Target, bacterial sorbitol dehydrogenase: MSERLTSFIALSSALTGFNAMQLHATDLAETYLSLLDQIVPIDIVNDLIDGFKELPANRDGEPLPAILRDPQLGPIARNVIMLWYCGTWQQLPAGWRTAFGASPLDKTHLVSGAAYQAGLQWLAAGAHPPGAKQQGFGAWALAPAGG

Starting minibinder: DDDDDDDDDDSSAKKYLRNIAAALEELAKKTKNPKLAEKLRKLAKALKNYIKKGGGDDDSRALAKILSDVLAAALETDDDDAIEFIIRLMRRRQ

Computed backbone of the complex, before any changes:
């Protein structure tokens, strides 16, 4: 069961340049894989994951350009990158949607506030997401009944 | 990840970011989408301004927003070479 998730994390690590432990620590891998399964036909999601797993050990020989250039897999792989870096799904290109099927869920949107705050863009830039600093100062809670 | 043999550490980081800015300008010349071209040029200019002030009061959040805006804009087009190039630039930041 977790082998498919492990393979998705390995693909994501190759696509983003962050190691598997960094990606796992976000707690978003299941969310993103589930989103892919909801938006993209599952056979195509499996083809992306399995296509990556079958690349040779010499992945330094550029397995990513082949995936990124594939007319079916490429647009999905690019969205995996957007999910991890920004927490957003971008609607798939019109040609893709015509050729392989349009899901009603395939609309550009932010996955969640948690996904945005966990975005790799902040780590890559050495920054913090805005909400992370403004929340949690936490004056919330002192609603005493007596006062 | 040792940069002791790199006596221009700040210069190396600025050189890396200059390469990104130059690449954005080249993509702006190649893209057929005039709104994307303008956005890429503005992002290149913003990045050059960041480089001039790097190490001072610069905000790394501005850089992250520039990179995320470039990635989002590239996905609006069918320019696979531009998308791959931007992804490679972002990976090398680390």
């Amino acid at each position: 069961m977790s082998e498919r998730l492990t393979s998705f994390i390995a693909l994501s690590s190759a696509l983003t340049g962050f190691n598997a432990m960094q990606l796992h620590a976000t707690d978003l891998a299941e969310t993103y894989l589930s989103l892919l399964d909801q938006i993209v036909p599952i056979d195509i999601v499996n083809d992306l994951i399995d296509g990556f797993k079958e690349l040779p050990a010499n992945r330094d020989g550029e397995p990513l350009p082949a995936i990124l250039r594939d007319p079916q897999l490429g647009p999905i792989a690019r969205n995996v990158i957007m999910l991890w870096y920004c927490g957003t799904w971008q609607q798939l290109p019109a040609g893709w949607r015509t050729a392989f099927g349009a899901s009603p869920l395939d609309k550009t949107h932010l996955v969640s506030g948690a996904a945005y705050q966990a975005g790799l863009q902040w780590l890559a830039a050495g920054a913090h997401p805005p909400g992370a600093k403004q929340q949690g100062f936490g004056a919330w809670a002192l609603a005493p009944a007596g006062g | 990840d040792d940069d002791d043999d790199d006596d221009d550490d700040d210069s190396s980081a600025k050189k890396y970011l200059r390469n990104i800015a130059a690449a954005l300008e080249e993509l702006a010349k190649k893209t057929k989408n005039p709104k994307l071209a303008e956005k890429l040029r503005k992002l290149a200019k913003a990045l050059k301004n960041y480089i001039k002030k790097g190490g001072g009061d610069d905000d790394s959040r501005a850089l992250a927003k520039i990179l995320s805006d470039v990635l989002a804009a590239a996905l609006e087009t069918d320019d696979d070479d531009a998308i791959e190039f931007i992804i490679r630039l972002m990976r090398r930041r680390q």

All structures and binding effects described here are computed predictions that experiments would have to confirm.

## Variant 1: Ser68Gly

Ser68Gly, in binder helix 3, gave much higher predicted affinity than the starting design. The serine had hydrogen-bonded to target Gln121, whereas glycine only grazed target Cys86 and Gln121. The binder shifted, its Ala64 backbone gained a hydrogen bond to target Gln121, and its Asp80 lost a salt bridge to target Arg78. Removing the side chain may have let the helix settle more favorably against the target. This variant became the best design so far.

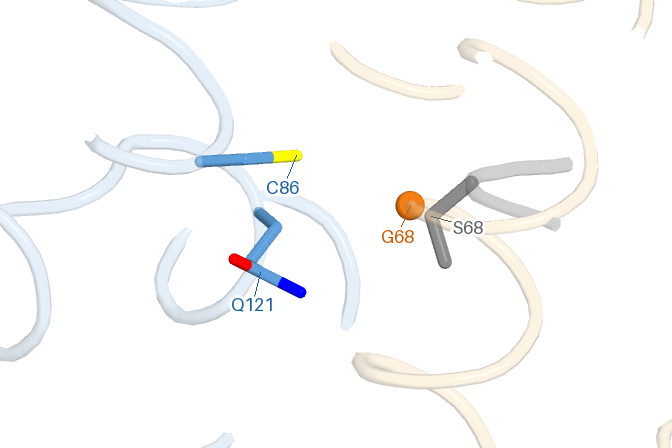
Ser68Gly beside target Cys86 and Gln121, with the old side chain in gray, the new residue in orange and target residues in blue. Each close-up shows one of several predicted models, with close polar atoms joined by dashes; the discussion ignores those that don't recur across predictions.

## Variant 2: Asp80Gln

With Asp80Gln in helix 4, the modelled interaction became much weaker. In the best design so far, the aspartate lay against target Arg69 and formed a salt bridge with it. Glutamine still touched that arginine and hydrogen-bonded to target Arg78, but the binder moved and its Met90 left target Gln121. A neutral amide was probably a poor substitute for the charge pair, and the swap was dropped.

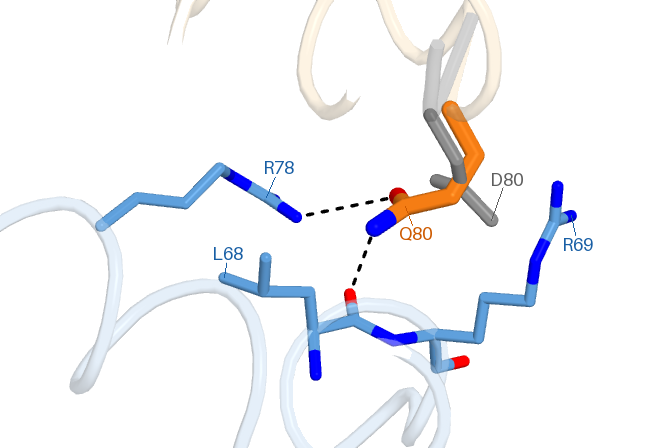
Asp80Gln with target Leu68, Arg69 and Arg78, the old binder superimposed on the new pose.

## Variant 3: Tyr50Phe + Glu76Gln

Predicted affinity was higher with Tyr50Phe + Glu76Gln, in helices 2 and 3. The tyrosine had brushed target Ala125, while phenylalanine made no persistent contact. The glutamate had lacked a stable partner, and glutamine lightly touched target Gln90. Elsewhere, binder Arg61 gained packing against target Trp122. These small changes did not clearly explain the gain, and neither swap could be credited alone. Both were carried forward with Ser68Gly.

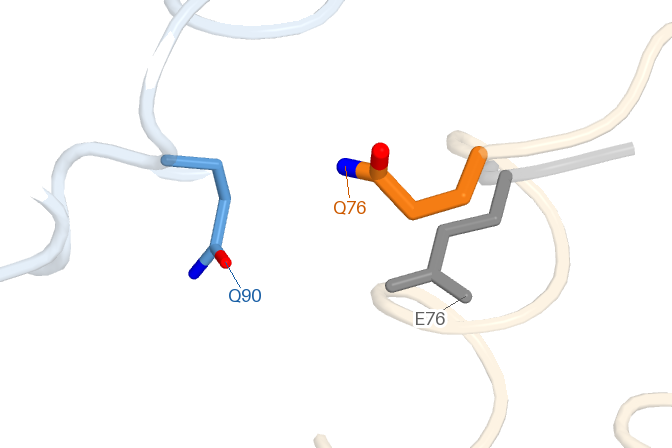
Glu76Gln beside target Gln90.

## Variant 4: Thr77Gln

Thr77Gln, in the loop between helices 3 and 4, left the modelled interaction far weaker than that of the best design so far. The threonine backbone had hydrogen-bonded to target Arg78, but glutamine held no lasting contact. As the binder repositioned, its Leu75 also lost a backbone bond to that arginine, and its Leu71 and Arg61 left target Ile81 and Pro130, respectively. New packing from binder helix 1 onto target Phe137 and Ala143 did not compensate. Threonine, which was retained, may have shaped the loop for backbone bonding.

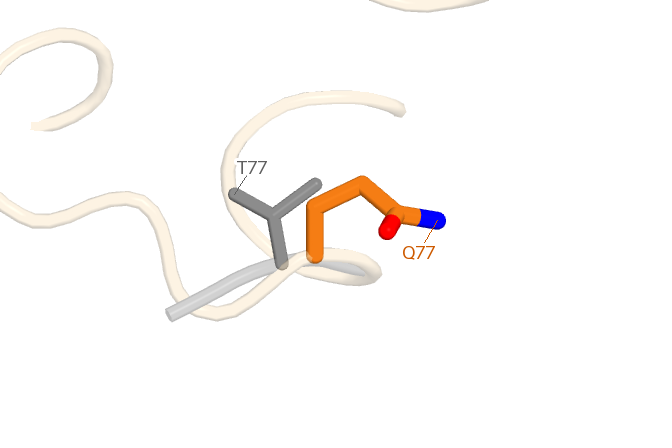
Thr77Gln, with the old binder overlaid on the new pose and no target residue near enough to draw.

## Variant 5: Met90Ile + Arg92Trp

The helix 4 pair Met90Ile + Arg92Trp sharply lowered predicted affinity. Methionine had reached target Tyr85, Gln121 and Ala124, of which the shorter, branched isoleucine kept only Tyr85. Neither residue at binder position 92 engaged the target consistently. The pose changed, separating binder Ile83 and Glu84 from target Leu64, and binder Arg91 from target Gly17. Losing methionine's flexible reach was a plausible cause, although the swaps were not tested separately. Both were discarded.

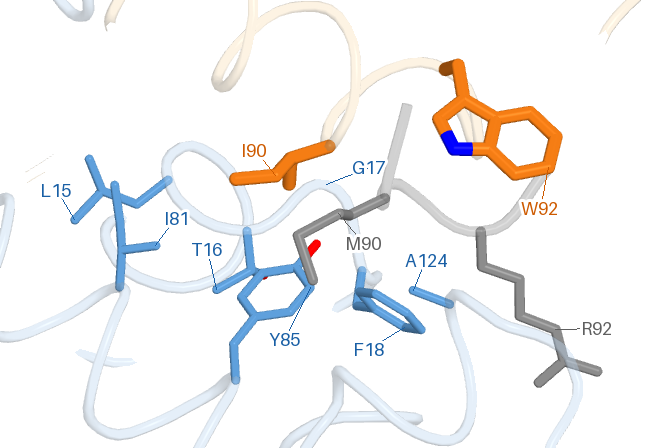
Met90Ile + Arg92Trp with target residues including Gly17, Ile81, Tyr85 and Ala124.

## Variant 6: Ala64Lys

Ala64Lys in helix 3 made the modelled interaction much weaker. Alanine had rested against target Trp122 while its backbone hydrogen-bonded to target Gln121. The lysine variant could not be placed reliably on the target, so its contacts were unknown. A long, charged side chain probably did not fit where the helix approached so closely, and alanine stayed.

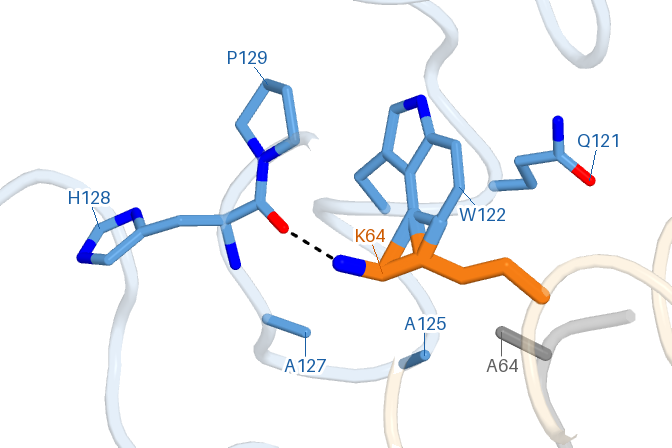
Ala64Lys among target residues including Gln121, Trp122, Ala125 and His128.

## Variant 7: Arg61Glu + Ala62Ser

Much lower predicted affinity followed Arg61Glu + Ala62Ser in helix 3. Arginine had contacted target Trp122, His128 and Pro130 and hydrogen-bonded to the His128 backbone. Glutamate kept only the Trp122 and Pro130 contacts, and binder position 62 had no regular partner before or after. Some packing appeared elsewhere, but binder Ile83 left target Leu64 and binder Met90 left target Gln121. Replacing a positive hydrogen-bond donor with an acid may have hurt, as may serine's lower helix propensity. Neither swap was kept.

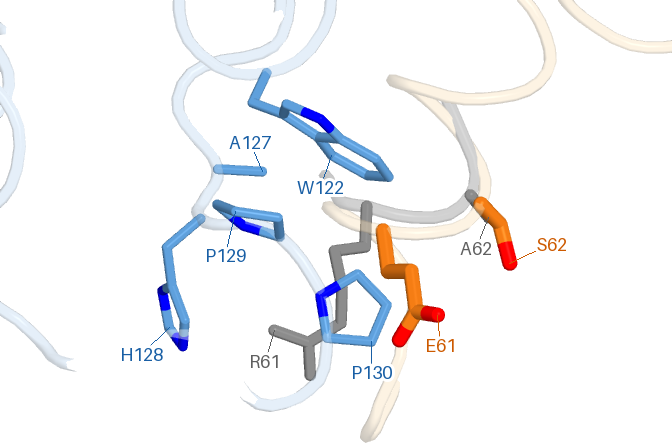
Arg61Glu + Ala62Ser with target Trp122, Ala127, His128, Pro129 and Pro130.

## Variant 8: Ser60Tyr

Ser60Tyr in helix 3 made the modelled interaction stronger. Serine had touched only target Ala127. Tyrosine also reached target Ala125, Gly126, Gln134, Gly136, Ala139 and Trp140, and hydrogen-bonded to the Gly136 backbone. Binder Asp10 and Ala13 gained packing on target Phe137, and Ala13 also on target Trp140, although binder Arg61 lost its contact with target Trp122 and its bond to target His128. A broad ring with a polar tip appeared to suit this target loop, which offered both packing surface and backbone partners. The swap joined the best design so far.

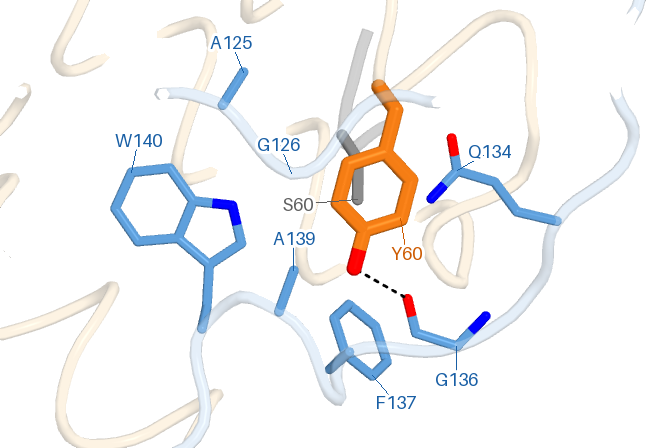
Ser60Tyr with target residues including Ala125, Gln134, Gly136 and Trp140.

## Variant 9: Lys65Leu

Predicted affinity was lower after Lys65Leu in helix 3. Both lysine and leucine lay against target Trp122, so the local contacts did not explain the result. Farther away, binder Ala13 lost target Phe137 and Trp140, and the backbone hydrogen bond between binder Gly55 and target Gly136 disappeared. Extra hydrophobicity beside the tryptophan apparently offered no net advantage, and lysine remained.

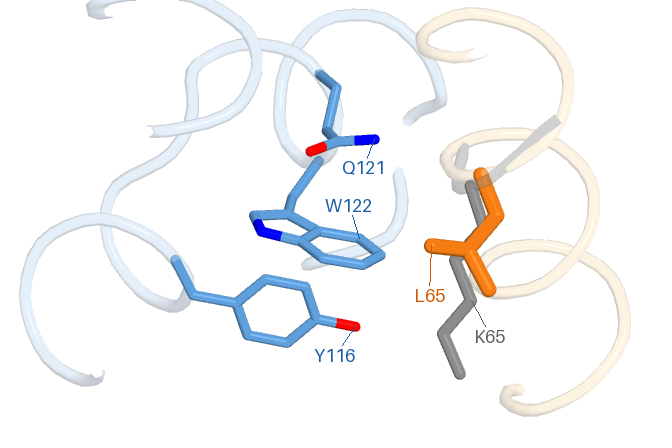
Lys65Leu beside target Tyr116, Gln121 and Trp122.

## Variant 10: Tyr60Ala

Tyr60Ala in helix 3 weakened the modelled interaction relative to the best design so far. Alanine kept only the contact with target Ala127, giving up the ring's wider packing and the hydrogen bond to target Gly136. Binder Gly55 also lost its bond to that glycine, while binder Met90 and Arg91 gained hydrogen bonds to target Tyr85 and Ala14, respectively. The result suggested that a small residue left the target loop underused, and tyrosine was retained.

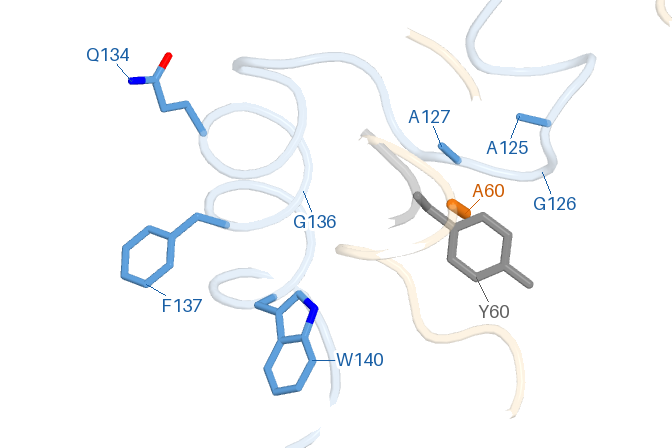
Tyr60Ala with target residues including Ala127, Gln134, Gly136 and Trp140.

## Variant 11: Asp80Glu

With Asp80Glu in helix 4, predicted affinity was essentially unchanged. Glutamate preserved the salt bridge to target Arg69 and added packing against it, while binder Arg93 lost packing on target Ala139. Together with Asp80Gln, this suggested that negative charge mattered more here than side-chain length. The best design so far kept aspartate.

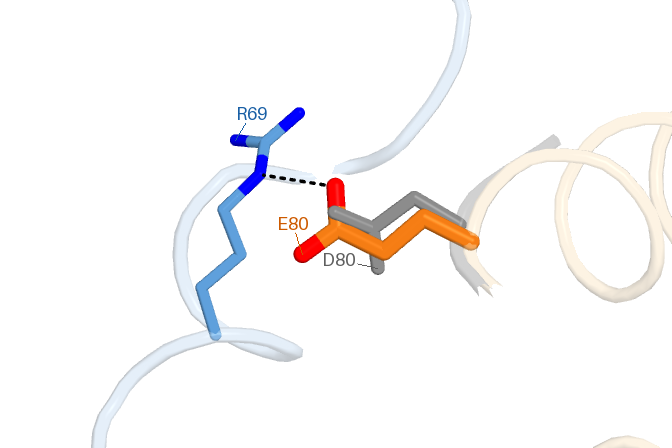
Asp80Glu beside target Arg69.

## Variant 12: Asp78Asn

The modelled interaction became far weaker with Asp78Asn, in the binder loop before helix 4. Aspartate had made no sustained contact, and asparagine only skimmed target Arg78, so the contacts did not account for so large a loss. The charge may have supported the loop's shape or attracted nearby target arginines at a distance. The swap was not adopted.

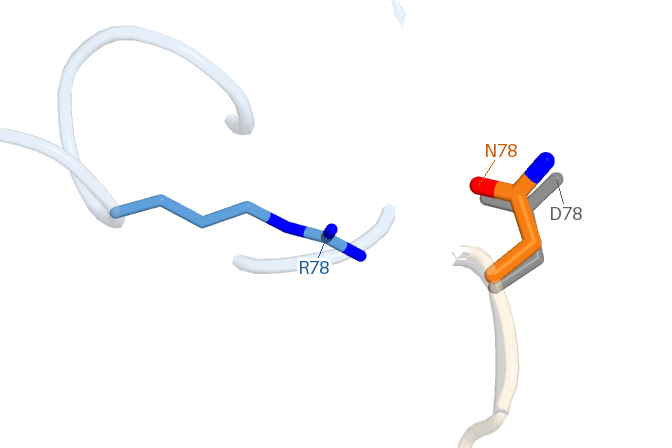
Binder Asp78Asn beside target Arg78.

## Variant 13: Arg92Phe

Arg92Phe in helix 4 gave much lower predicted affinity. Although earlier unengaged, this arginine had acquired contacts in the best design so far, hydrogen-bonding to the backbones of target Ala124 and Ala139 and lying against target Trp140. Phenylalanine found no stable partner. Binder Asp10 and Ala13 also lost packing on the target's Phe137–Trp140 patch, despite new hydrogen bonds from binder Arg61 and Arg91. The site probably needed arginine's reach and hydrogen-bond donors, which a phenyl ring could not supply. Arginine stayed.

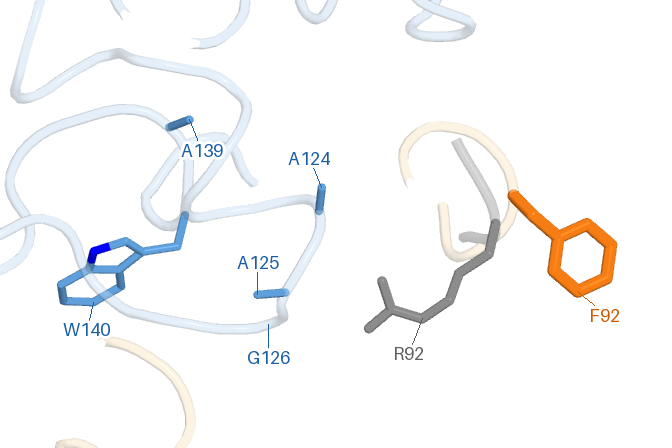
Arg92Phe with target Ala124, Ala125, Gly126, Ala139 and Trp140.

## Variant 14: Arg91Lys + Gln94Ser

Arg91Lys + Gln94Ser, in helix 4 and the binder's tail, produced a weaker modelled interaction. Lysine preserved arginine's packing against target Thr16 and Gly17. Serine still touched target Gly17 and Phe18, but exchanged glutamine's hydrogen bond to target Gln22 for one to the Gly17 backbone. Contacts around target Phe137 and Trp140 also rearranged, with both gains and losses. Serine's shorter reach may have contributed, but the effects of the swaps could not be separated, and both were set aside.

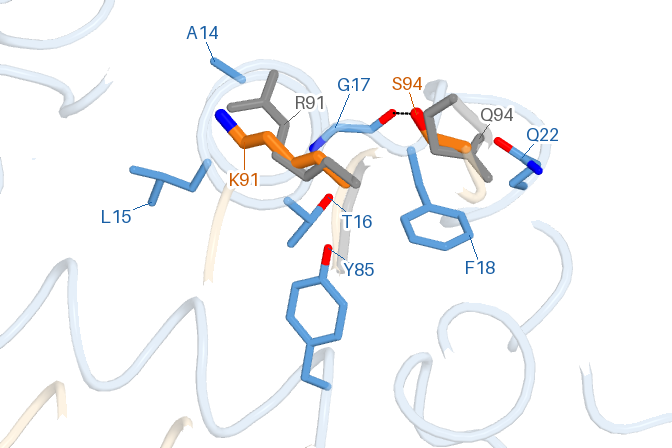
Arg91Lys + Gln94Ser with target residues including Thr16, Gly17, Phe18 and Gln22.

## Variant 15: Ala13Gly

In helix 1, Ala13Gly lowered predicted affinity. Alanine had nestled against target Phe137, Trp140 and Ala141, whereas glycine made only glancing contact with the last of these. Binder Asp10 and Lys14 also left target Phe137, and binder Tyr16 left target Trp140, although binder Leu47 gained contact there. The methyl group probably both filled space against the aromatic rings and steadied the helix. Alanine was kept.

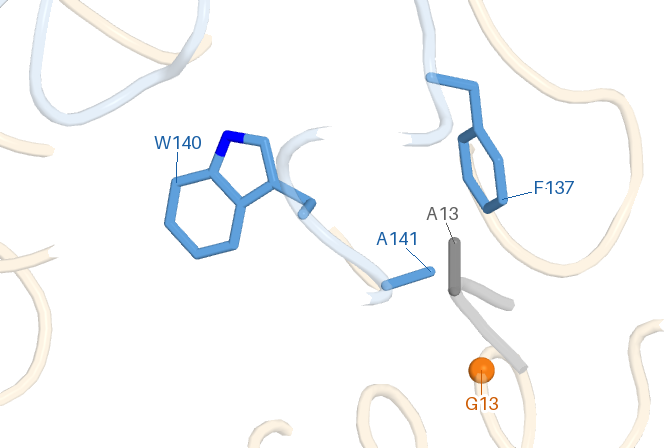
Ala13Gly beside target Phe137, Trp140 and Ala141.

## Variant 16: Phe50Ala

Phe50Ala in helix 2 greatly weakened the modelled interaction. The phenylalanine had lacked a partner when introduced, but in the best design so far it sat against target Phe137 and Trp140. Alanine maintained neither contact. The binder shifted, gaining hydrogen bonds to target His128 while its Asp10 and Ala13 lost their packing on the aromatic patch. The ring seemed to help anchor this side of the interface, and it was retained.

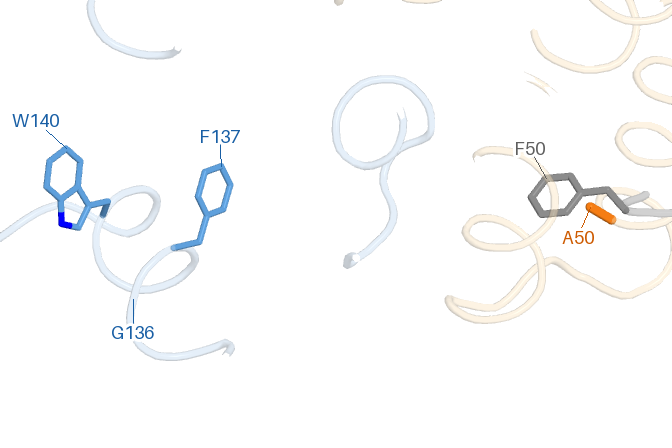
Phe50Ala with target Gly136, Phe137 and Trp140.

## Variant 17: Tyr60Ile

Predicted affinity was far lower with Tyr60Ile in helix 3. Isoleucine still contacted target Ala125, Gly126 and Ala127 but missed target Gln134, Gly136, Ala139 and Trp140. The hydrogen bonds from binder positions 60 and 55 to target Gly136 were lost, and packing around the aromatic patch rearranged. Hydrophobic bulk alone apparently could not replace tyrosine. The penalty exceeded that of alanine, perhaps because a β-branched side chain fitted this helical site poorly. The swap was rejected.

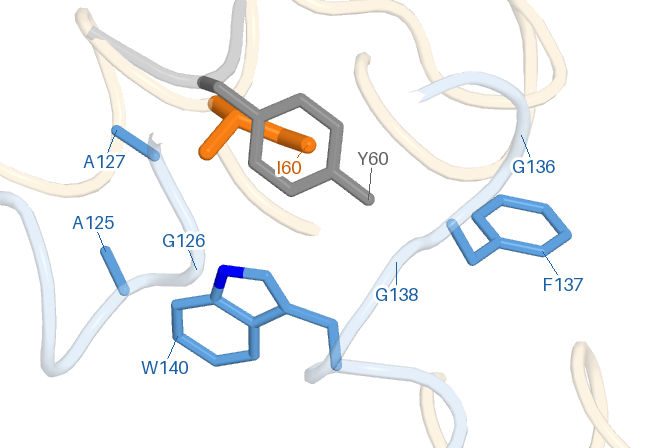
Tyr60Ile with target residues including Ala125, Gly126, Ala127, Gly136 and Trp140.

## Final design and target preferences

The best design overall carried Tyr50Phe + Ser60Tyr + Ser68Gly + Glu76Gln. Its predicted affinity was much higher than that of the starting design, and its interface was modelled with confidence.

Final sequence: DDDDDDDDDDSSAKKYLRNIAAALEELAKKTKNPKLAEKLRKLAKALKNFIKKGGGDDDYRALAKILGDVLAAALQTDDDDAIEFIIRLMRRRQ

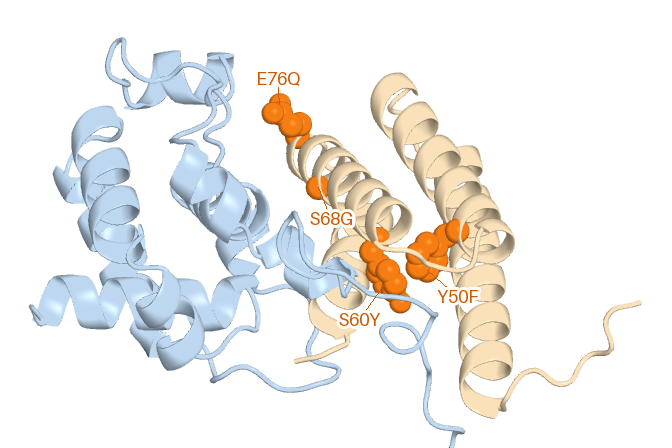
The whole final complex, with the target in pale blue, the binder in pale orange and side chains that differ from the start as orange spheres.

The predictions favored small residues where binder helix 3 passed target Gln121 and Trp122, namely glycine at position 68 and alanine at 64. Around the target loop bearing Gly136, Phe137 and Trp140, they favored a combination of binder side chains: tyrosine at 60 for packing and hydrogen bonding, an aromatic ring at 50, a methyl group at 13 and arginine at 92 to reach the target backbone. Near target Arg69 and Arg78, they preferred negative charge at binder positions 78 and 80, with either acid tolerated at 80, and threonine at 77. Binder Leu71 and Leu75 covered target Ile81 and Met82 but were never varied, and support for binder Arg61, Met90 and Gln94 came only from paired swaps.

The predictions argued against neutralizing the binder's acids at 78 and 80, placing a long charged residue at 64, trimming the side chains at 13, 50 or 60, or substituting purely hydrophobic residues for binder Tyr60, Lys65 or Arg92.